The target is a putative gamma-glutamylcyclotransferase from a Betaproteobacteria bacterium: MIVDQSETGGRINVFTYGSLMLSFVFQRVAGRCPESIEAILDDWRRVRVDNETFPAAVPADGERVRGILWLGLSAHEIARLDQFEGEHYRRVTVRVRDFSGEDYAAEVYQWSRTDGLINEPWDIDWFKTVGIKDFSSKYL

The starting binder is a nanobody: EVQLVESGGGVVQPGGSLRLSCVASRILSDIILMAWYRQTPGNQRDWLATIIDPELKFYADSVKGRFTVSRDNAKNTVYLQMNSLRPEDTALYYCRDEITGYWGQGTLVTVSS

Here is the predicted structure of the unmutated complex.
């Protein structure tokens, strides 16, 4: 049964914690580079995906993920992100906070499989310096 | 930590060309992920192009086919070649080290008849 998840303007915020934190990746996928701010997603962790350069995120009490909050996406832009993330991720609604403590509703892509994760932190600096080339060649 | 200095901006007629330069204070071969952005008054900075060392390049749709990003590691410089310029390309142009997040000071491009 679908309850009223009614949307008031068709504009949705998206919290990103991996490759989509980079403006060129986001614009390549969504078709636009919206306004963004730095934000924190509490009670989640970001970990490695087996044999991949990109990460996954899952709920984890007491942990947190620092990422980028992209503001005001249209339904069409969300559909492009959904297609890009594919079957291994599920989009869910969360609350994130900026560095001033302001709270935002946002969508996040949660890992949806029971396997495929390595319980090790994903290293964003490694990704930006080493993994980005292979990632971009394969998926962009 | 890194300093980036853009140059090459100026006034040009529609259809004209300009080449922007971004000189880095550190050895460019250590700066793998470089990008160009532009900003018009009252708006956010818009991403234009990214170069991943040595040759992987990405462009925003608005400039694809007209702009080319390149790098010369011997000169610690990233370039943006802008061809077929239009009045809507008028903006302040910035380079950015995407790894550190540091911006240059910008160089102004004006395209007007």

The site is mostly helical. One stretch of the target supplies Ser23, Phe24, Gln27 and Arg28; another runs from Lys128 to Ser137, with Leu140 in a loop beyond. The nanobody, numbered sequentially rather than by an antibody scheme, covers target Phe24 with Leu33, Trp47, Thr50 and Phe58, while its three CDR loops meet the second stretch. Nothing here is measured in a lab: the structures are predicted, and each effect is judged from the computed interface.

## Round 1: positions 52 and 56

Ile52→Thr/Leu56→Ile is expected to reduce affinity sharply. In CDR2, Ile52 lies against target Ile132 and Lys133, and Leu56 against Lys133 and Ser136. Threonine brings a hydroxyl to a greasy contact, and isoleucine shifts the branch toward the backbone. Either could be responsible, but the variant has no reliable modelled pose to inspect. The starting sequence remains the working design.

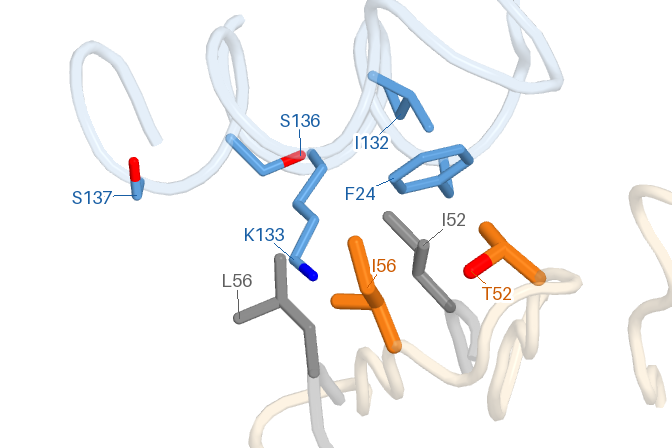
Ile52→Thr/Leu56→Ile near target Ile132, Lys133 and Ser136, with old side chains gray, new ones orange and target residues blue. Here and below, any dashes link polar atoms that lie close in one sampled model; some don't hold up in repeat predictions, and the text doesn't count them.

## Round 2: position 58

With Phe58→Leu, the nanobody is expected to be a much stronger binder. The CDR2 phenylalanine touches target Phe24, Ser136 and Leu140; leucine keeps the hydrophobic partners and gives up the serine. Elsewhere, binder Asp46 gains a hydrogen bond to target Gln27, Trp47 reaches target Arg28, and Pro54 meets target Lys133. The smaller side chain probably lets the surfaces settle together. This becomes the working design.

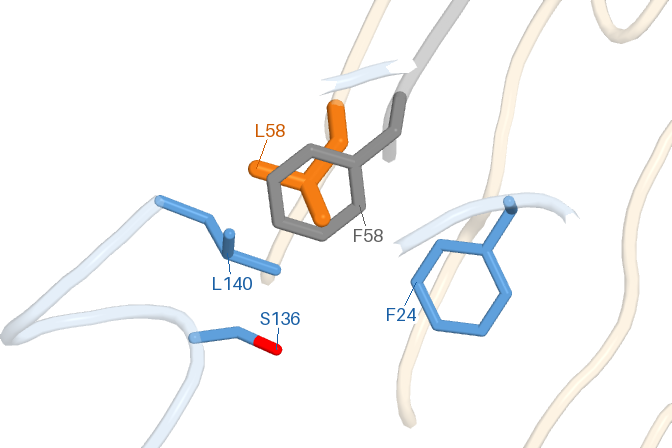
Phe58→Leu beside target Phe24, Ser136 and Leu140.

## Round 3: position 98

Glu98→Gln is expected to lower affinity greatly. This CDR3 glutamate rests against target Phe24, and with glutamine the complex cannot be placed with confidence. The two are nearly the same size, which suggests the carboxylate matters, although the packing contact does not explain why. Glu98 stays.

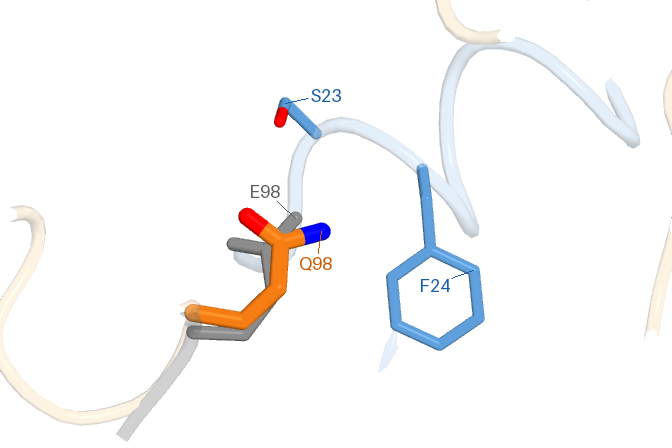
Glu98→Gln with target Ser23 and Phe24.

## Round 4: positions 58 and 99

A much weaker binder is expected from Leu58→Gln/Ile99→Asp. Leu58 covers target Phe24 and Leu140, while Ile99 in CDR3 packs against target Thr129 and makes a backbone hydrogen bond to Lys128. Both replacements put polar groups where hydrocarbon sat, plausibly at a cost in desolvation. No dependable pose emerges, and neither is kept.

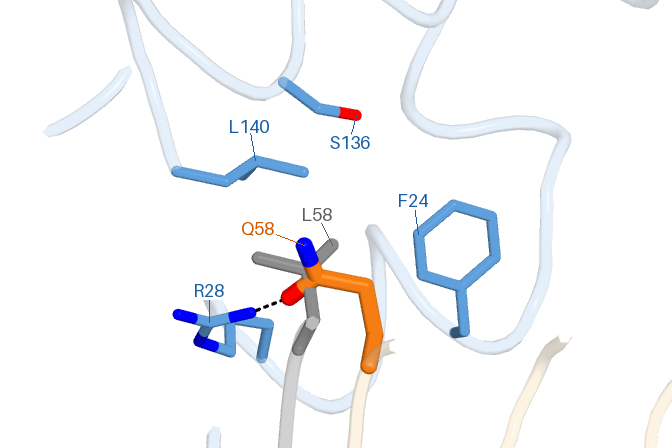
Leu58→Gln among target Phe24, Arg28, Ser136 and Leu140.

## Round 5: positions 53 and 56

Asp53→Leu/Leu56→Val is expected to reduce affinity. Binder position 53 only grazes target Lys133, before and after, and the shorter Val56 touches that lysine instead of target Ser136. Removing a negative charge near a lysine could hurt, as could the lost reach. The working design is unchanged.

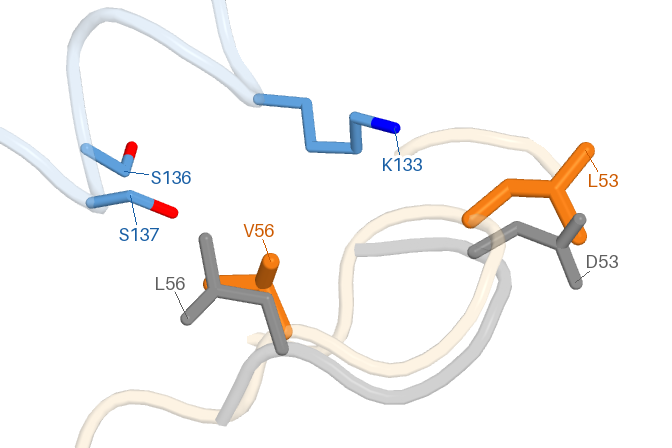
Asp53→Leu/Leu56→Val near target Lys133, Ser136 and Ser137.

## Round 6: position 98

For Glu98→Asp, the expectation is a large drop in affinity. Aspartate keeps the charge but is a methylene shorter, and it merely brushes target Phe24 and Lys128. Binder Asp53 gains a salt bridge to target Lys133, but Pro54 loses that lysine and Leu56 loses target Ser136. Taken with the glutamine result, this suggests the position needs both length and charge, and glutamate is retained.

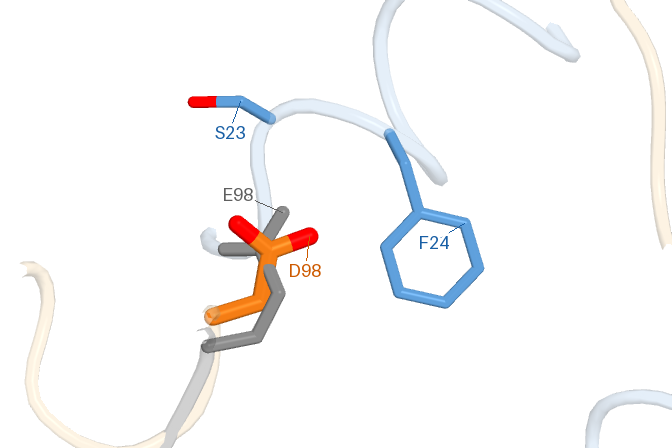
Glu98→Asp with target Ser23 and Phe24.

## Round 7: positions 33 and 58

Leu33→Val/Leu58→Ile is expected to give a far weaker binder. Leu33 in CDR1 spans target Phe24, Lys128 and Ile132, and valine no longer reaches the lysine. Ile58 holds target Leu140 but lets go of Phe24. Some neighboring contacts shift, and the bond from binder Asp46 to target Gln27 disappears. Beta-branched residues may fit less well around Phe24, and both leucines stay.

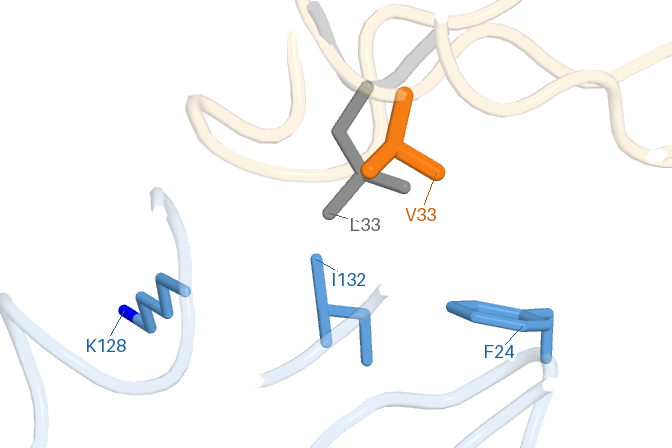
Leu33→Val facing target Phe24, Lys128 and Ile132.

## Round 8: positions 33 and 58

Affinity is expected to fall steeply with Leu33→Tyr/Leu58→Ile, which yields no trustworthy pose. Tyrosine may crowd the space between target Phe24 and Ile132. However, binder Ile58 is shared with the previous round and could account for much of both results. The pair is dropped.

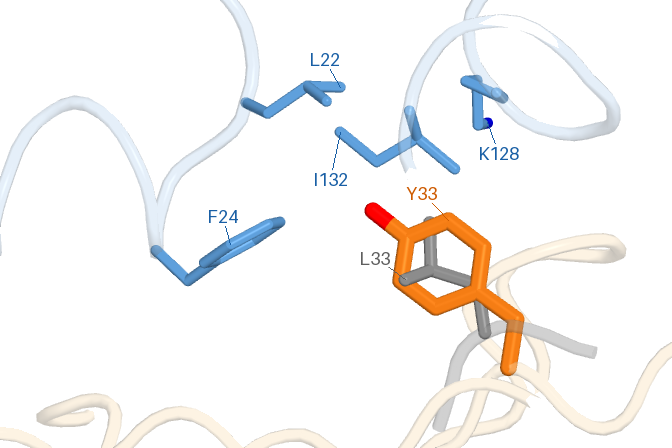
Leu33→Tyr among target Leu22, Phe24, Lys128 and Ile132.

## Round 9: position 52

Ile52→Val is expected to reduce affinity substantially. Valine still touches target Lys133 but falls short of Ile132, and binder Leu58 loses target Leu140. Only a methyl group separates these side chains, so the hydrophobic fit against Ile132 appears exacting. Isoleucine remains.

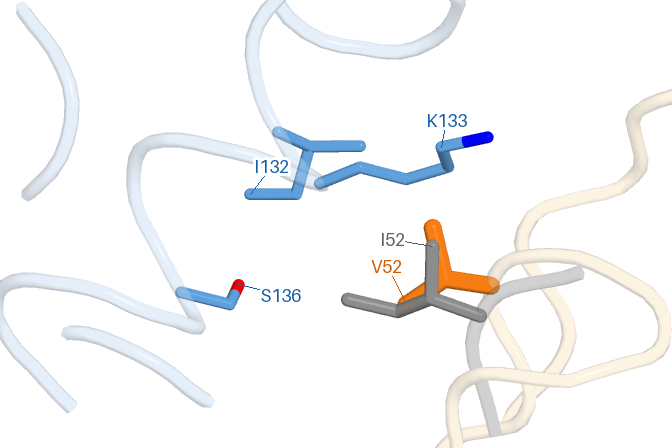
Ile52→Val opposite target Ile132, Lys133 and Ser136.

## Round 10: positions 32 and 58

The Ile32→Thr/Leu58→His variant is expected to be a weaker binder. In CDR1, Thr32 fails to maintain isoleucine's contact with target Thr129. His58 hydrogen-bonds to target Ser136 but abandons Phe24 and Leu140, while binder Asp46 and Leu56 lose their holds on target Gln27 and Ser136. The new polar bond seems poor compensation for the lost packing, and the variant is set aside.

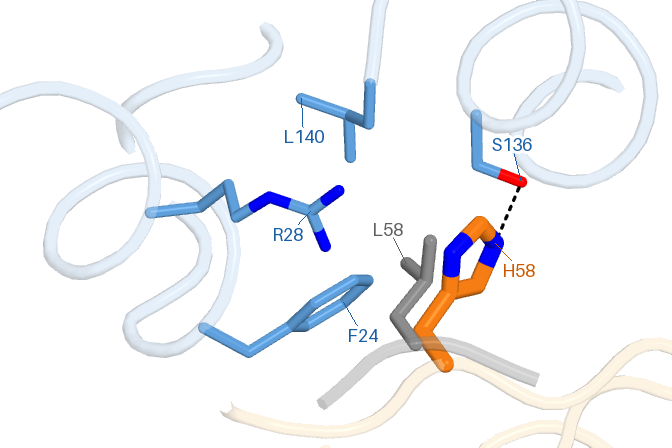
Leu58→His among target Phe24, Arg28, Ser136 and Leu140.

## Round 11: positions 32 and 56

Ile32→Leu/Leu56→Tyr is expected to leave affinity about the same. Leu32 slips off target Thr129, whereas Tyr56 spreads beyond target Ser136 to Lys133 and Ser137, and binder Ile99 adds packing with target Lys128. Loss and gain may cancel, or both may be minor. The working design stands.

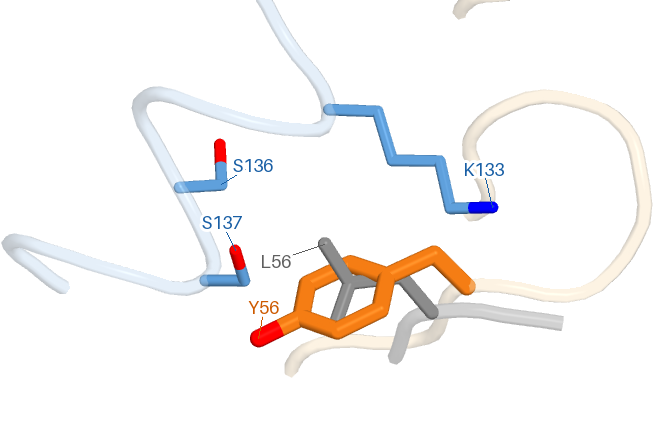
Leu56→Tyr alongside target Lys133, Ser136 and Ser137.

## Round 12: positions 58 and 99

Leu58→Phe/Ile99→Leu is expected to cut affinity severely. The restored phenylalanine adds target Arg28 and Ser136 to its partners, but the Asp46 and Trp47 contacts that arrived with Leu58 vanish. Leu99 packs against target Asp125, Lys128 and Thr129 yet loses the backbone bond to Lys128. Round 2 suggests the reversion alone could explain the outcome. Neither replacement is adopted.

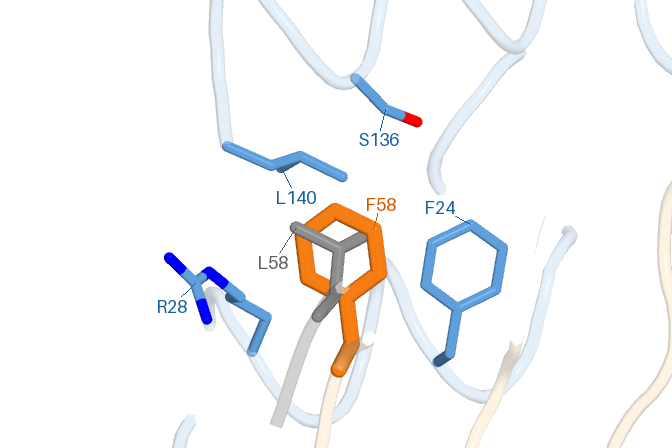
Leu58→Phe among target Phe24, Arg28, Ser136 and Leu140.

## Round 13: positions 53 and 99

Asp53→Tyr/Ile99→Phe is expected to make a considerably weaker binder. Tyr53, like aspartate, hardly reaches target Lys133. Phe99 keeps the backbone bond and broadens its packing to target Asp125 and Lys128, although binder Leu56 loses target Ser136. These contacts do not readily explain so large a decline; the missing charge at 53 is one candidate. The pair is discarded.

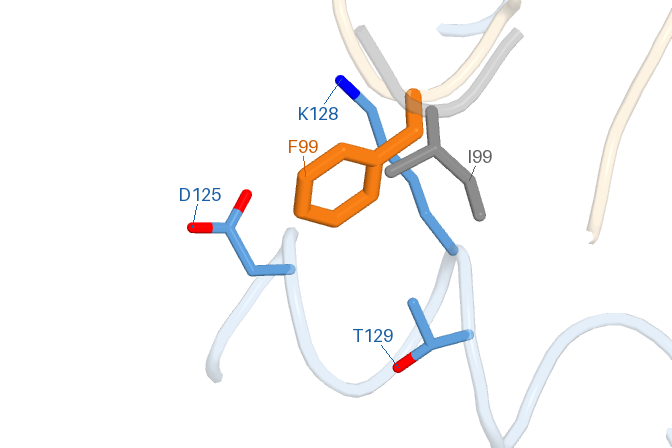
Ile99→Phe against target Asp125, Lys128 and Thr129.

## Round 14: positions 30 and 32

Asp30→Ser/Ile32→Tyr is expected to enhance affinity. Binder position 30 makes no lasting target contact in either form, and Tyr32 lies on target Thr129 as isoleucine did. The ring may cover that surface better, or serine may suit the CDR1 conformation, but the contacts do not say which. Both enter the working design.

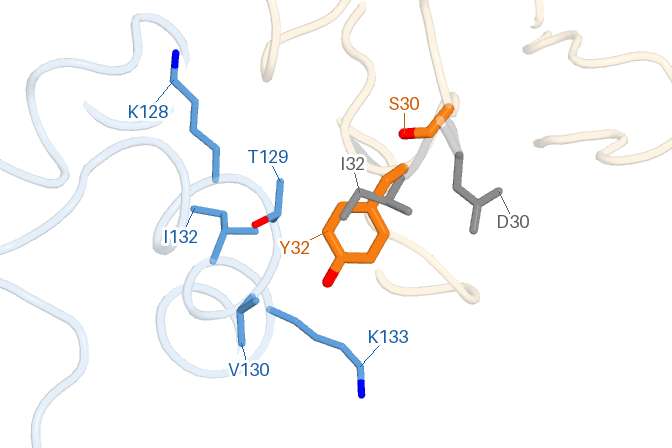
Asp30→Ser/Ile32→Tyr near target Lys128, Thr129, Val130, Ile132 and Lys133.

## Round 15: positions 33 and 59

With Leu33→Phe/Tyr59→Glu, a weaker binder is expected. Phe33 keeps target Phe24 and Ile132 and adds Leu22 and Lys128. Binder Glu98 gains a backbone bond to target Lys128 but leaves Phe24, perhaps displaced by the ring. In CDR2, Glu59 preserves tyrosine's backbone bond to target Arg28, so its side chain's effect is unclear. Neither is carried forward.

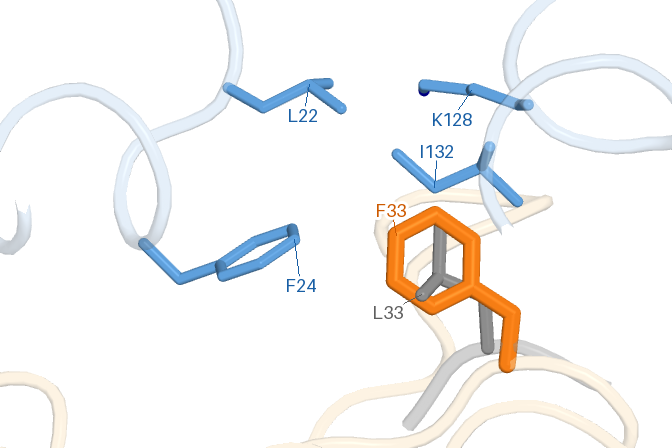
Leu33→Phe among target Leu22, Phe24, Lys128 and Ile132.

## Round 16: positions 32 and 52

Tyr32→Phe/Ile52→Tyr is expected to reduce affinity markedly. Lacking the hydroxyl, Phe32 has no stable contact with target Thr129. Tyr52 keeps target Ile132 and Lys133 and even hydrogen-bonds to the Thr129 backbone. Its bulk might disturb a close fit, but that cannot be separated from the loss at 32. The working design keeps Tyr32 and Ile52.

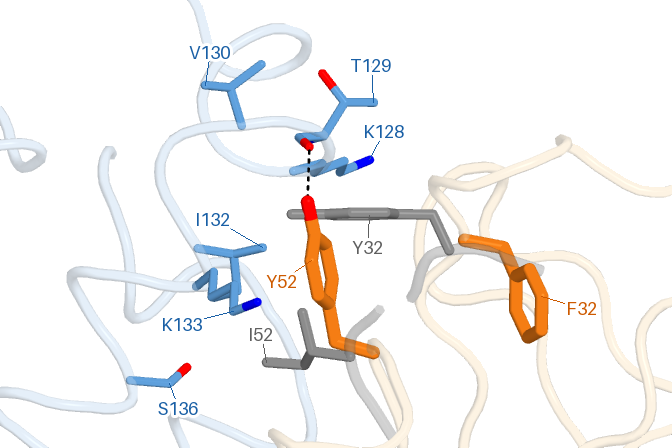
Tyr32→Phe/Ile52→Tyr near target Lys128, Thr129, Ile132 and Lys133.

## Round 17: positions 54 and 101

A stronger binder is expected from Pro54→Gly/Gly101→Asp. In CDR3, Asp101 forms a salt bridge with target Lys128 where glycine made no steady contact. Gly54 gives up proline's packing against target Lys133, but binder Asp53 and Glu55 now both form salt bridges with that lysine, possibly because CDR2 is freer to turn. Either replacement may contribute, and both are kept.

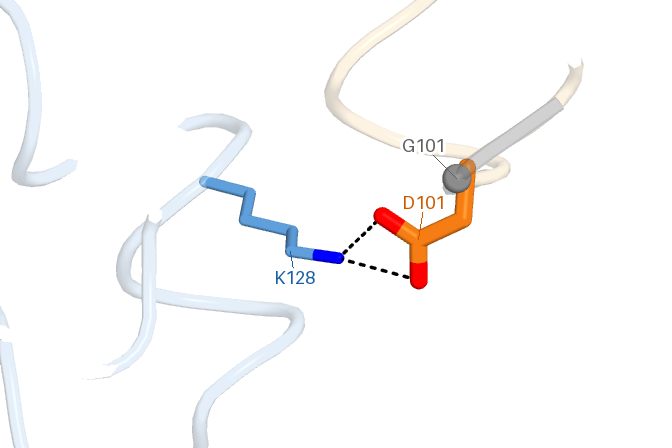
Gly101→Asp beside target Lys128.

## The final design

The best design carries Asp30→Ser/Ile32→Tyr/Pro54→Gly/Phe58→Leu/Gly101→Asp. Its modelled interface is confident, and it is expected to be a much stronger binder than the starting nanobody.

Its sequence is: EVQLVESGGGVVQPGGSLRLSCVASRILSSIYLMAWYRQTPGNQRDWLATIIDGELKLYADSVKGRFTVSRDNAKNTVYLQMNSLRPEDTALYYCRDEITDYWGQGTLVTVSS

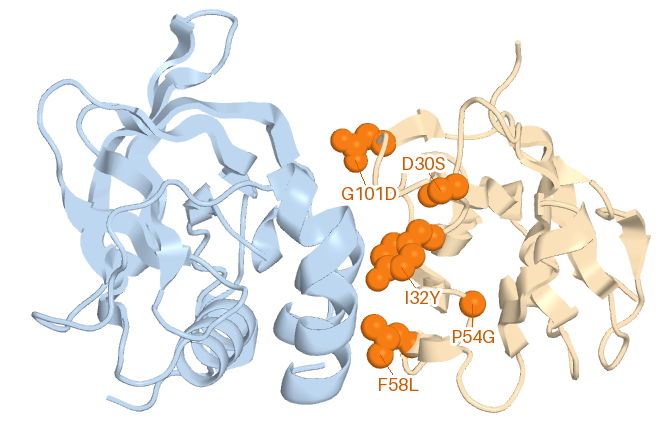
The whole final complex, with the target pale blue, the binder pale orange and side chains that differ from the start as orange spheres.

## What this target wants

The predictions favor a closely fitted hydrophobic center on target Phe24, Ile132 and Leu140. The clearest preferences, from single replacements, are leucine over phenylalanine at binder position 58, isoleucine over valine at 52, and glutamate over glutamine or aspartate at 98. Leu33 and Ile99 also look worth keeping, though they are only ever changed in pairs. Binder Trp47, Thr50 and Asp46 support the interface around target Phe24 and Gln27, but are never varied.

Around that center, the predictions favor carboxylates at binder positions 53, 55 and 101 facing target Lys133 and Lys128, with glycine at 54 and Tyr32 on target Thr129 alongside Ser30, all on evidence from paired replacements. Position 56 may tolerate tyrosine as well as leucine. They disfavor shortening binder residues 33, 52 or 98, making the hydrophobic contacts polar, and putting aromatic rings at 33, 52, 58 or 99, where variants with added contacts are still expected to bind more weakly.